A binding site with little exposed hydrophobic surface poses a chemical problem: its polar groups are already comfortable in water, and a binder has to offer them something better. This site, on a cnidarian replication protein A 14 kDa subunit-like protein, combined short strands, a proline-bearing loop and an acidic stretch. The binder was an antibody Fv. All structures and binding outcomes here were computed, not measured.

Target: MEAKQYVNGAMLSSNIGRSVCAIGKVTSMNPNGMGFQIMLADGKIVKVQLEEQLDEPLEGYVQLIARVNRDTSLTAQNLVSFGSGEIDLEIFNKTLNTMTTYPEFFSNVPGVA

Starting antibody: VH: DVQLQESGPSLVKPSQTLSLTCSVTGDSITRSTWSWIRKFPGNRLEYMGYVESDGDTGYNPSLKSRISITRDTSKNQYYLDLNSVTTEDTATYYCANLYYGYWGQGTLVTVSA VL: DIVLTQSPATLSVTPGNSVSLSCRASQSVSRRLHWYQQKSHESPRLLIKYATKSMSGIPSRFSGSGSGTDFTLSINSVETEDFGMYFCQQDYSEVITFGGGTKLEIK

Backbone model:
């Protein structure tokens, strides 16, 4: 499996149809357990569709590998919860923005596509 | 801390539209899903519907022909409209965020000629 | 719609005794069953999420168990502030439903 690009919400429209990696904070869970909403590193709220119903709490920070849908929602392919761990999304977002702004300095960095 | 407060008329005549406002402080309504629930005399609770972070709505099928939930993100408020009310719509109306477990104090609305 | 049946409808108890409140679903809701307390003139208070997970600030005397169709809220050594209504709620289906409630009252 090839490394996936880490994205924030602003990067979704340029990645439609691709699989990406995202870290965010869960802000809502759909009643049927087939989806949730997540705040990405830049503060954008994105809908995430699941292929299997969740029957456990999904709270706090998660990492997901997901396909970007045409409407910029995500379809989850893999999901890992950080449990009670917290992620500093502001620092993470600054890192993502730096890699986007200066791609020539980060072309050989692991985890960057 | 997130707080929700219902407001609107306490008395509505049959066949009119019941209109309520939920004012939210402490978080943006664009970051989660927000609901309306009502409690009838005799303590029966009924889920009415929700509005999501992007404005999409879902309604209880029993109310779908009569209910509308809208919002004004600049005021951080969301609204309930229930058309063609009868005395059977007399209830205490709550706004809530069920994901976090936040409820308003409720407002009693009586439908009476 | 998934019907949640709570029993008993009323439960009279002397403070200090322990009680169990039942919620039965008309079909499996897996672990997507939540418990609320509502005292007179107050809004509902979420006690237990996902059948067994206590919310922050909830006294340890409250606990939940069960999955599928049969669920129990247990209160060990009932205190006078515990009297009021208790509701179960499911969000397994697209249509959220609540149980009819159990009134916990002083004997």
């Amino acid at each position: 499996m090839e490394a996936k690009q880490y994205v924030n919400g602003a990067m979704l429209s340029s990645n439609i149809g691709r699989s990406v990696c995202a870290i965010g904070k869960v802000t809502s869970m759909n009643p049927n357990g087939m989806g949730f909403q997540i705040m990405l590193a830049d503060g954008k709220i994105v809908k995430v569709q699941l292929e299997e119903q969740l029957d456990e709490p999904l709270e706090g920070y998660v990492q997901l590998i997901a396909r970007v849908n045409r409407d910029t929602s995500l379809t989850a392919q893999n999901l890992v919860s950080f449990g009670s761990g917290e992620i500093d999304l502001e620092i993470f977002n600054k890192t993502l923005n730096t890699m986007t702004t200066y791609p020539e300095f980060f072309s050989n960095v692991p985890g960057v596509a | 801390d997130v707080q929700l407060q219902e407001s609107g008329p306490s008395l509505v005549k049959p066949s009119q539209t019941l209109s309520l406002t939920c004012s939210v402080t402490g978080d943006s309504i664009t970051r989660s899903t927000w609901s309306w629930i009502r409690k009838f005399p005799g303590n029966r609770l009924e889920y009415m519907g929700y509005v999501e972070s992007d404005g999409d709505t879902g309604y209880n099928p029993s109310l779908k022909s009569r209910i509308s939930i809208t919002r004004d993100t600049s005021k951080n408020q969301y609204y309930l409209d229930l058309n063609s009310v009868t005395t059977e719509d007399t209830a205490t109306y709550y706004c809530a965020n069920l994901y976090y477990g936040y409820w308003g104090q409720g407002t009693l609305v009586t439908v009476s000629a | 719609d998934i019907v949640l049946t709570q029993s008993p409808a009323t439960l009279s108890v002397t403070p200090g005794n322990s009680v169990s409140l039942s919620c039965r679903a008309s079909q499996s809701v897996s672990r997507r069953l939540h418990w609320y307390q509502q005292k007179s003139h107050e809004s509902p208070r979420l006690l237990i999420k996902y059948a067994t997970k206590s919310m922050s600030g909830i006294p340890s005397r409250f606990s939940g168990s069960g999955s599928g169709t049969d669920f129990t809220l247990s209160i060990n050594s009932v205190e006078t502030e515990d009297f009021g209504m208790y509701f179960c709620q499911q969000d397994y289906s697209e249509v959220i439903t609540f149980g009819g409630g159990t009134k916990l009252e002083i004997k």

Numbering runs sequentially along each chain. H: and L: mark the antibody's heavy and light chains, and residues without a prefix belong to the target. Each step was compared with the reference, the best design up to that point.

The first step tried H:T33K/L:Y50F. H:Thr33 in CDR-H1 had hydrogen-bonded to Ser28 and Gln37, while L:Tyr50 in CDR-L2 lay against Asp55, Glu56 and Pro57. Predicted binding dropped sharply, with no reliable pose. A long lysine may not have fitted where threonine served close polar partners, though the lost tyrosine hydroxyl could also have mattered.

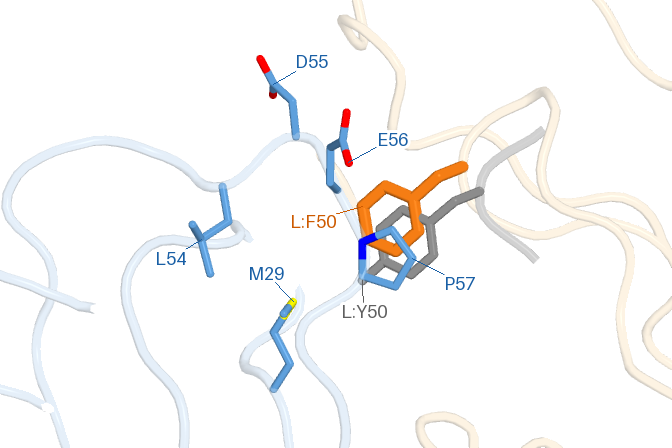
L:Y50F near Asp55, Glu56 and Pro57, with the old side chain gray, the new one orange and target residues blue. Throughout, dashed lines are the polar contacts of just the one model drawn; the text counts only contacts that most of the models share.

Next came H:Y99T/L:R31N. H:Tyr99 in CDR-H3 had covered Val26 through Met29 and hydrogen-bonded to the Leu58 backbone; L:Arg31 formed a salt bridge with Glu56. The variant was expected to bind far less tightly and could not be placed confidently. Threonine probably lacked the ring's reach, and asparagine lacked the charge.

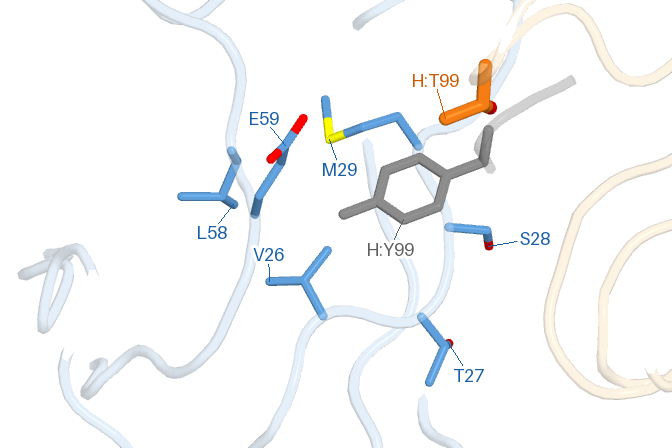
H:Y99T beside Val26 through Met29 and Leu58.

H:R31Y/H:S32R/L:S30F changed both first CDRs. H:Arg31 had touched Ile45 and bonded through its backbone to Thr27, H:Ser32 bonded to the Thr27 backbone, and L:Ser30 to Asp55. The mutations greatly loosened modelled binding and left the pose uncertain. Bulky replacements for the serines may have crowded these close approaches.

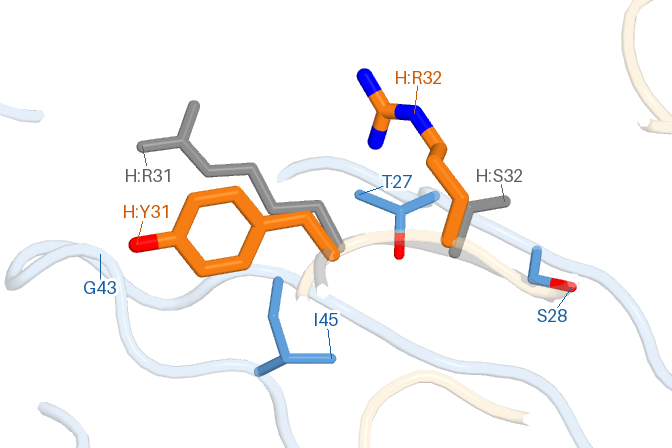
H:R31Y/H:S32R laid onto the earlier pose, near Thr27, Ser28 and Ile45.

Consider L:R32T/L:K49Y/L:S93W. L:Arg32 had hydrogen-bonded to the Leu54 backbone, framework residue L:Lys49 paired with Glu59, and L:Ser93 grazed Pro31 and Asn32. This hurt predicted binding badly, and no dependable complex emerged. Removing positive charges opposite an acidic stretch was a plausible cause.

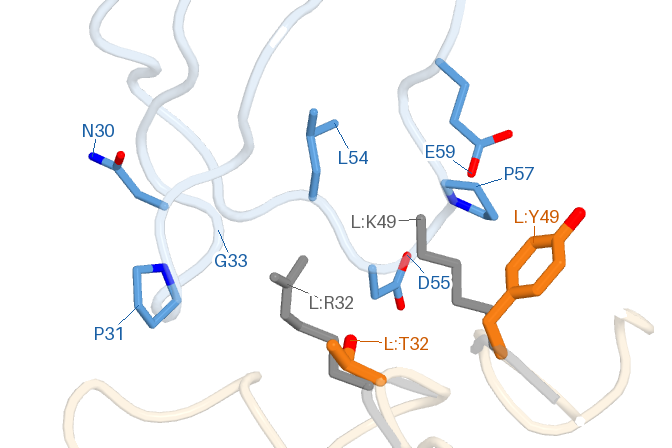
L:R32T/L:K49Y laid onto the earlier pose, near Leu54, Asp55 and Glu59.

The following step tried H:Y99I/L:Y50F/L:D91A, altering the tyrosine on the Val26 strand, the tyrosine against Pro57 and an aspartate resting on Pro31. Computed binding fell steeply, without a trustworthy pose. Isoleucine kept hydrophobic character but could offer no side-chain hydrogen bond to Leu58, one possible cost among several.

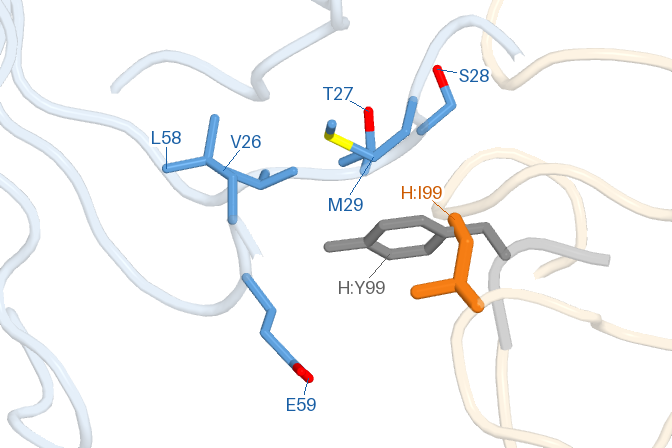
H:Y99I beside Val26 through Met29 and Leu58.

In H:T30I/L:Y92H, the threonine had only brushed Ile45, while the CDR-L3 tyrosine leaned on Gln53 and bonded to it through its own backbone. The variant was expected to bind about as tightly, and the reference stayed. H:Ile30 remained peripheral. L:His92 kept the backbone bond and added a side-chain bond to Gln53, with no evident net benefit.

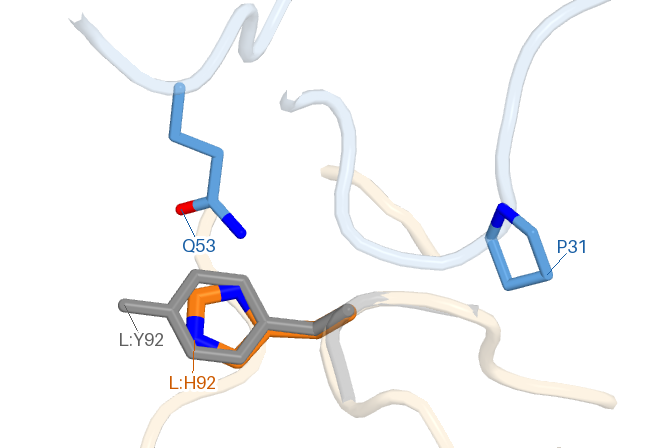
L:Y92H with Pro31 and Gln53.

L:S30N/L:S93Y replaced the serine bonded to Asp55 and the one skimming Pro31 and Asn32. The pair loosened predicted binding. L:Asn30 still bonded to Asp55 and L:Tyr93 hardly reached Pro31, so the contacts did not explain the decline.

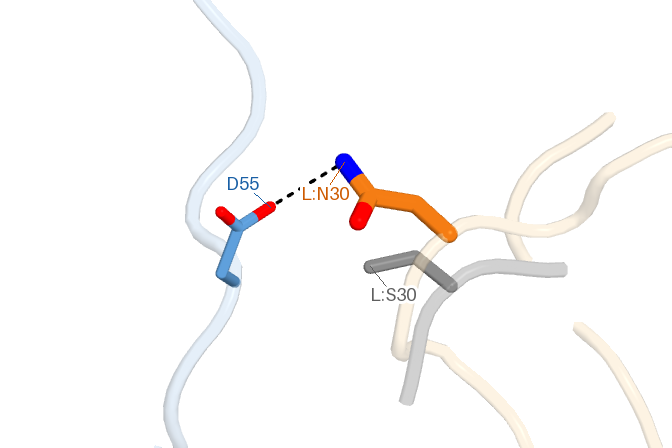
L:S30N beside Asp55.

Then came H:R31N/L:K53Y/L:D91S. H:Arg31 had contacted Thr27 and Ile45, L:Lys53 just reached Pro57, and L:Asp91 sat against Pro31. This helped modelled binding, and the variant became the reference. H:Asn31 preserved the old contacts, L:Tyr53 settled against Pro57, and L:Ser91 touched the target only lightly. Nearby, H:Ser32 gained a bond to Ser28, H:Thr33 switched from Ser28 to Asn30, and H:Ser53 lost its bonds to Gln37. Aromatic rings pack well against proline, and removing an aspartate may have suited this acidic target, but no mutation was tested alone.

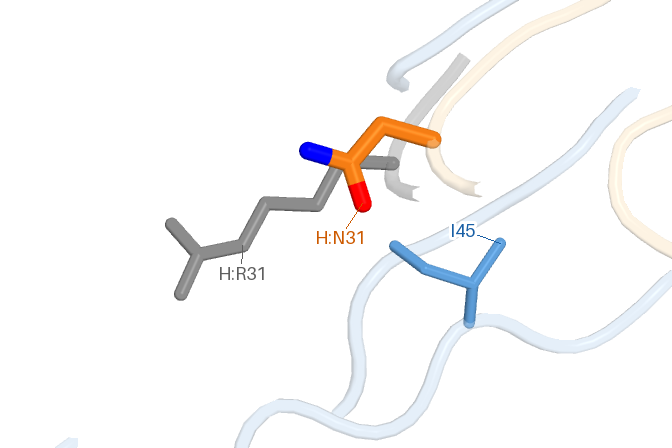
H:R31N beside Ile45.

The next step tried H:D56E/L:S30T, at an aspartate salt-bridged to Lys47 and the serine bonded to Asp55. Binding dropped in the model. Both replacements barely met their partners, and neighboring hydrogen bonds rearranged. Each added just one carbon, suggesting that geometry mattered even with charge and hydroxyl conserved.

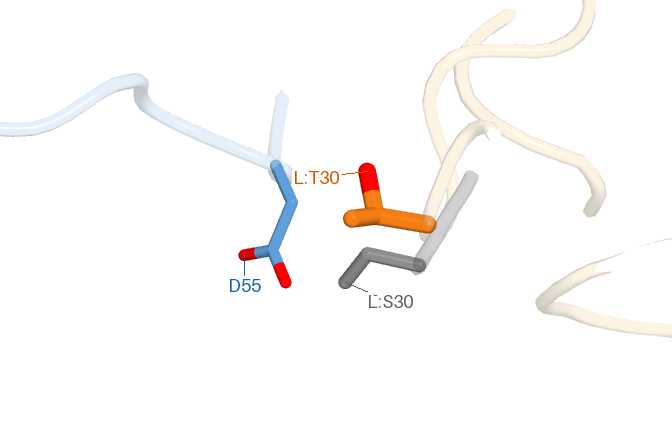
L:S30T beside Asp55.

H:S32P/H:E52D/H:Y99A changed a serine bonded to Thr27 and Ser28, a glutamate engaging Asn30 and Lys47, and the tyrosine spanning the strand and Leu58. Much weaker binding was expected, and the pose was unresolved. Proline constrains a loop, aspartate shortens an acid's reach and alanine removes a ring; any could have contributed.

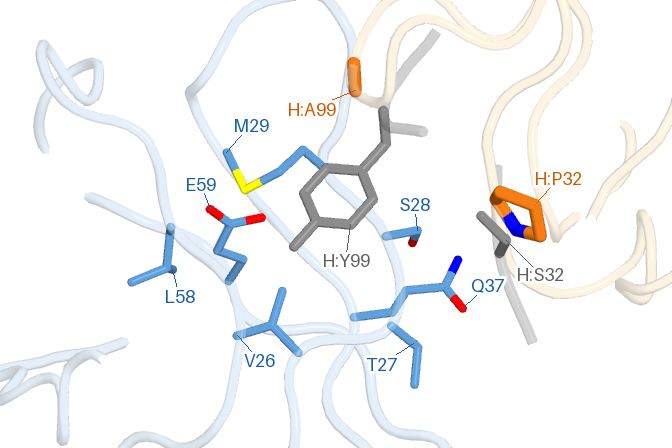
H:Y99A/H:S32P near Val26 through Met29, Gln37 and Leu58.

H:Y50K/H:Y99V replaced the CDR-H2 tyrosine against Pro31 and the CDR-H3 tyrosine against Val26 through Met29. Predicted binding weakened drastically, with no convincing placement. Neither lysine nor valine was likely to reproduce a ring's broad packing face.

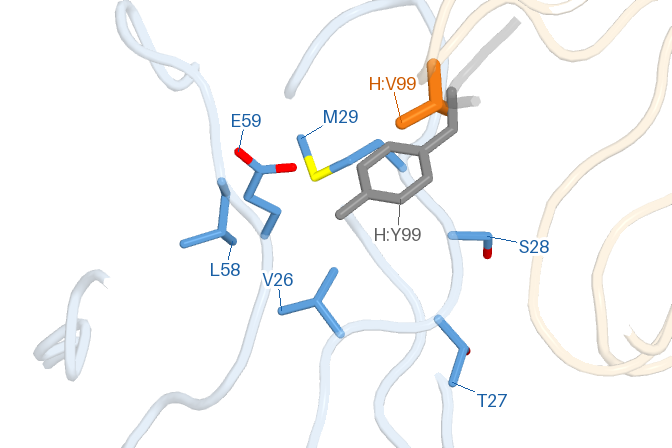
H:Y99V beside Val26 through Met29 and Leu58.

Take L:Y92D/L:I96V, both in CDR-L3. The tyrosine had bonded through its backbone to Gln53, and the isoleucine packed against Pro31. The pair helped predicted binding and became the reference. The smaller L:Asp92 and L:Val96 kept those same contacts, which left the gain unexplained.

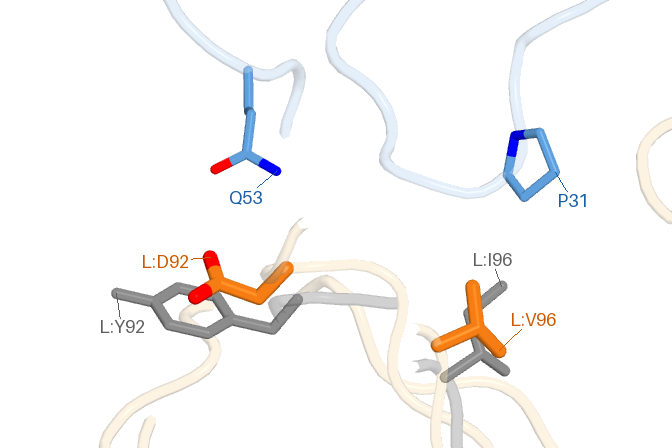
L:Y92D/L:I96V with Gln53 and Pro31.

Another step tried H:N31D/L:D92T, at residues whose backbones bonded to Thr27 and Gln53, respectively. Computed binding held roughly steady, so the reference was retained. Those bonds survived, H:Asp31 packed against Ile45, and L:Arg32 lost a bond to the Gln53 backbone. Main-chain contacts probably gave these positions some freedom of side chain.

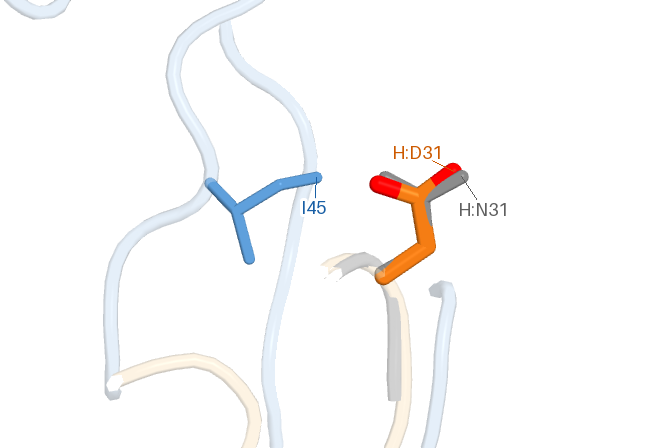
H:N31D beside Ile45.

H:T33I/H:Y50R changed a threonine bonded to Asn30, Gln37 and, through its backbone, Ser28, along with the tyrosine on Pro31. The variant was expected to bind less tightly. H:Arg50 still met Pro31, but H:Ile33 merely packed against Ser28, and H:Glu52 lost its bond to Asn30. Removing the threonine hydroxyl may have unsettled this polar network.

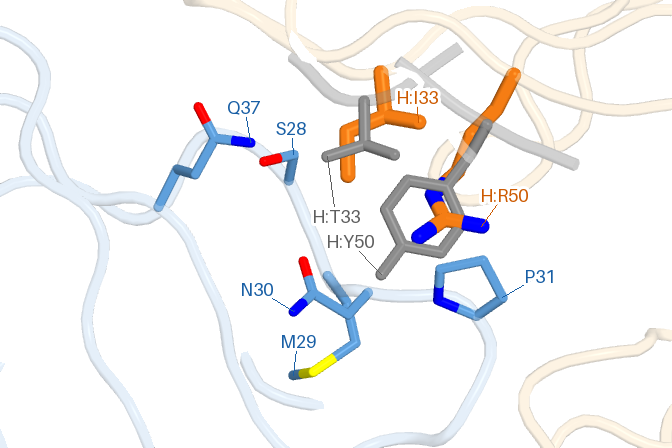
H:T33I/H:Y50R near Ser28, Asn30, Pro31 and Gln37.

H:S32A/H:S53N replaced a serine bonded to Ser28 and another resting against Gln37. The mutations tightened modelled binding, making this the reference. H:Ala32 gave up its hydrogen bond and H:Tyr100 lost one to the Thr27 backbone, but H:Asn53 reached Ile45 as well as Gln37, and H:Leu98 now met Pro31. Better packing may have outweighed the lost bonds.

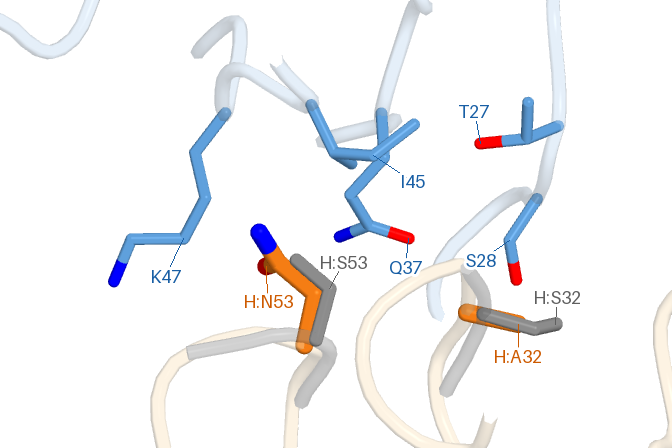
H:S53N/H:S32A near Thr27, Ser28, Gln37 and Ile45.

Now consider H:D54E/H:Y99F. The aspartate had packed and salt-bridged with Lys47; the tyrosine covered Thr27 through Met29 and bonded to the Leu58 backbone. This hurt predicted binding severely. H:Glu54 made no lasting contact, and H:Phe99 packed extensively but could not bond to Leu58. H:Thr33 also lost its hydrogen bonds. Packing alone apparently could not make up for these polar losses.

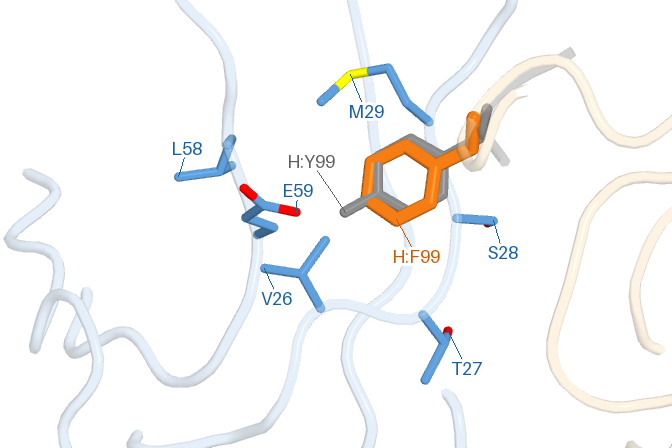
H:Y99F beside Val26 through Met29, Leu58 and Glu59.

The next step tried H:Y99L/L:Y53D, exchanging that same heavy-chain tyrosine and the light-chain one that lay on Glu56 and Pro57 and bonded to Glu56. Modelled binding plunged, and the pose was unreliable. Leucine lacked both ring and hydroxyl, while aspartate probably faced repulsion from Glu56.

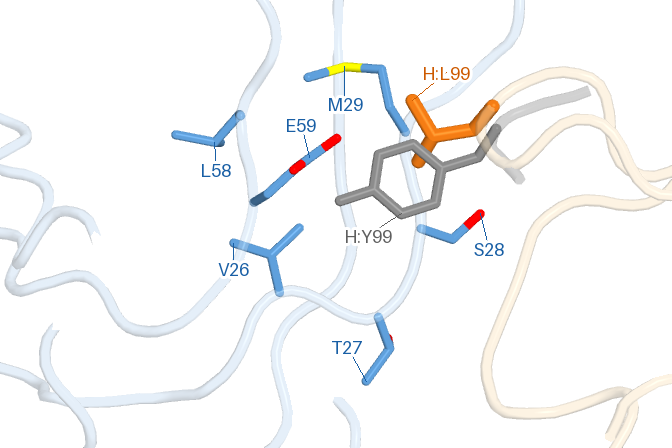
H:Y99L laid onto the earlier pose, near Val26 through Met29 and Leu58.

In H:Y50W/H:E52I, the tyrosine had packed against Pro31, while the glutamate bonded to Asn30 and salt-bridged to Lys47. The variant was expected to bind far less tightly. H:Trp50 still touched Pro31 and H:Ile52 lay against Gln37 and Lys47, but the glutamate's polar bonds vanished, as did H:Asn53's packing. A hydrophobe beside the charged lysine was a likely liability, though the larger ring may have contributed.

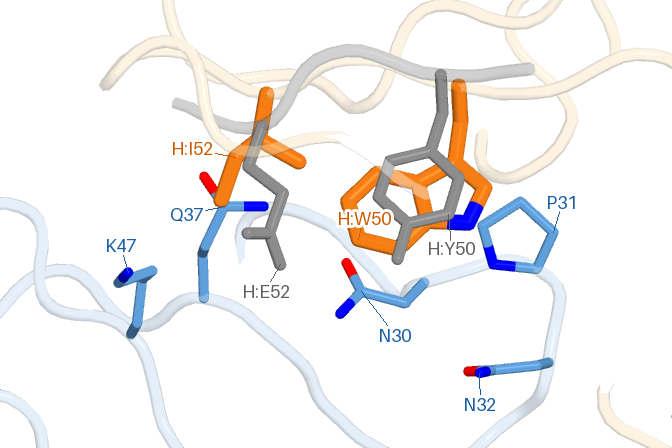
H:E52I/H:Y50W near Asn30, Pro31, Gln37 and Lys47.

The best design overall carried H:R31N/H:S32A/H:S53N and L:K53Y/L:D91S/L:Y92D/L:I96V. It was predicted to bind far better than the start, with a confidently modelled interface.

Final antibody: VH: DVQLQESGPSLVKPSQTLSLTCSVTGDSITNATWSWIRKFPGNRLEYMGYVENDGDTGYNPSLKSRISITRDTSKNQYYLDLNSVTTEDTATYYCANLYYGYWGQGTLVTVSA VL: DIVLTQSPATLSVTPGNSVSLSCRASQSVSRRLHWYQQKSHESPRLLIKYATYSMSGIPSRFSGSGSGTDFTLSINSVETEDFGMYFCQQSDSEVVTFGGGTKLEIK

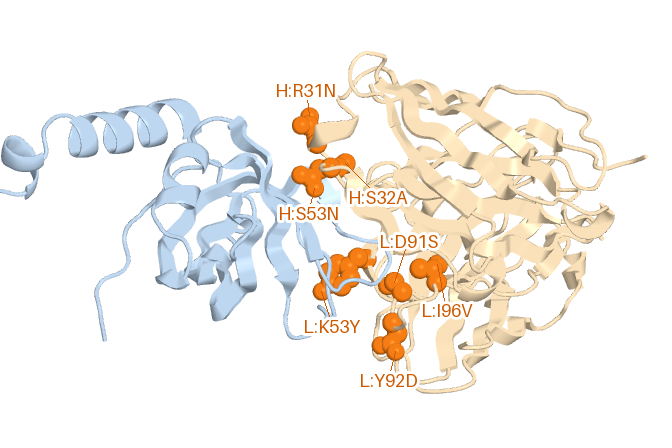
The final complex, with the target pale blue, the binder pale orange and side chains that differ from the start as orange spheres.

Since mutations always came in groups, the lessons for single positions were inferences. The predictions favored tyrosine at H:99, with its ring over Thr27 through Met29 and its hydroxyl available to the Leu58 backbone; every variant replacing it fared far worse. They favored the small, polar H:Thr33 among Ser28, Asn30 and Gln37, and the acids H:Glu52, H:Asp54 and H:Asp56 around Lys47, at their original lengths. Pro31 was cradled by H:Tyr47, H:Tyr50, H:Leu98 and L:Val96.

Along the acidic stretch, the predictions favored L:Arg31, L:Arg32 and L:Lys49, a compact L:Ser30 at Asp55, and L:Tyr50 and L:Tyr53 against Glu56 and Pro57. H:31 and L:92, which bonded through their backbones, allowed more variety. The changes to avoid, by these predictions, were enlarging the small polar contact residues at H:33 and L:30, stripping charges from their partners, placing an acid against Glu56, and trading well-placed polar groups for hydrophobic ones at H:52 or H:99.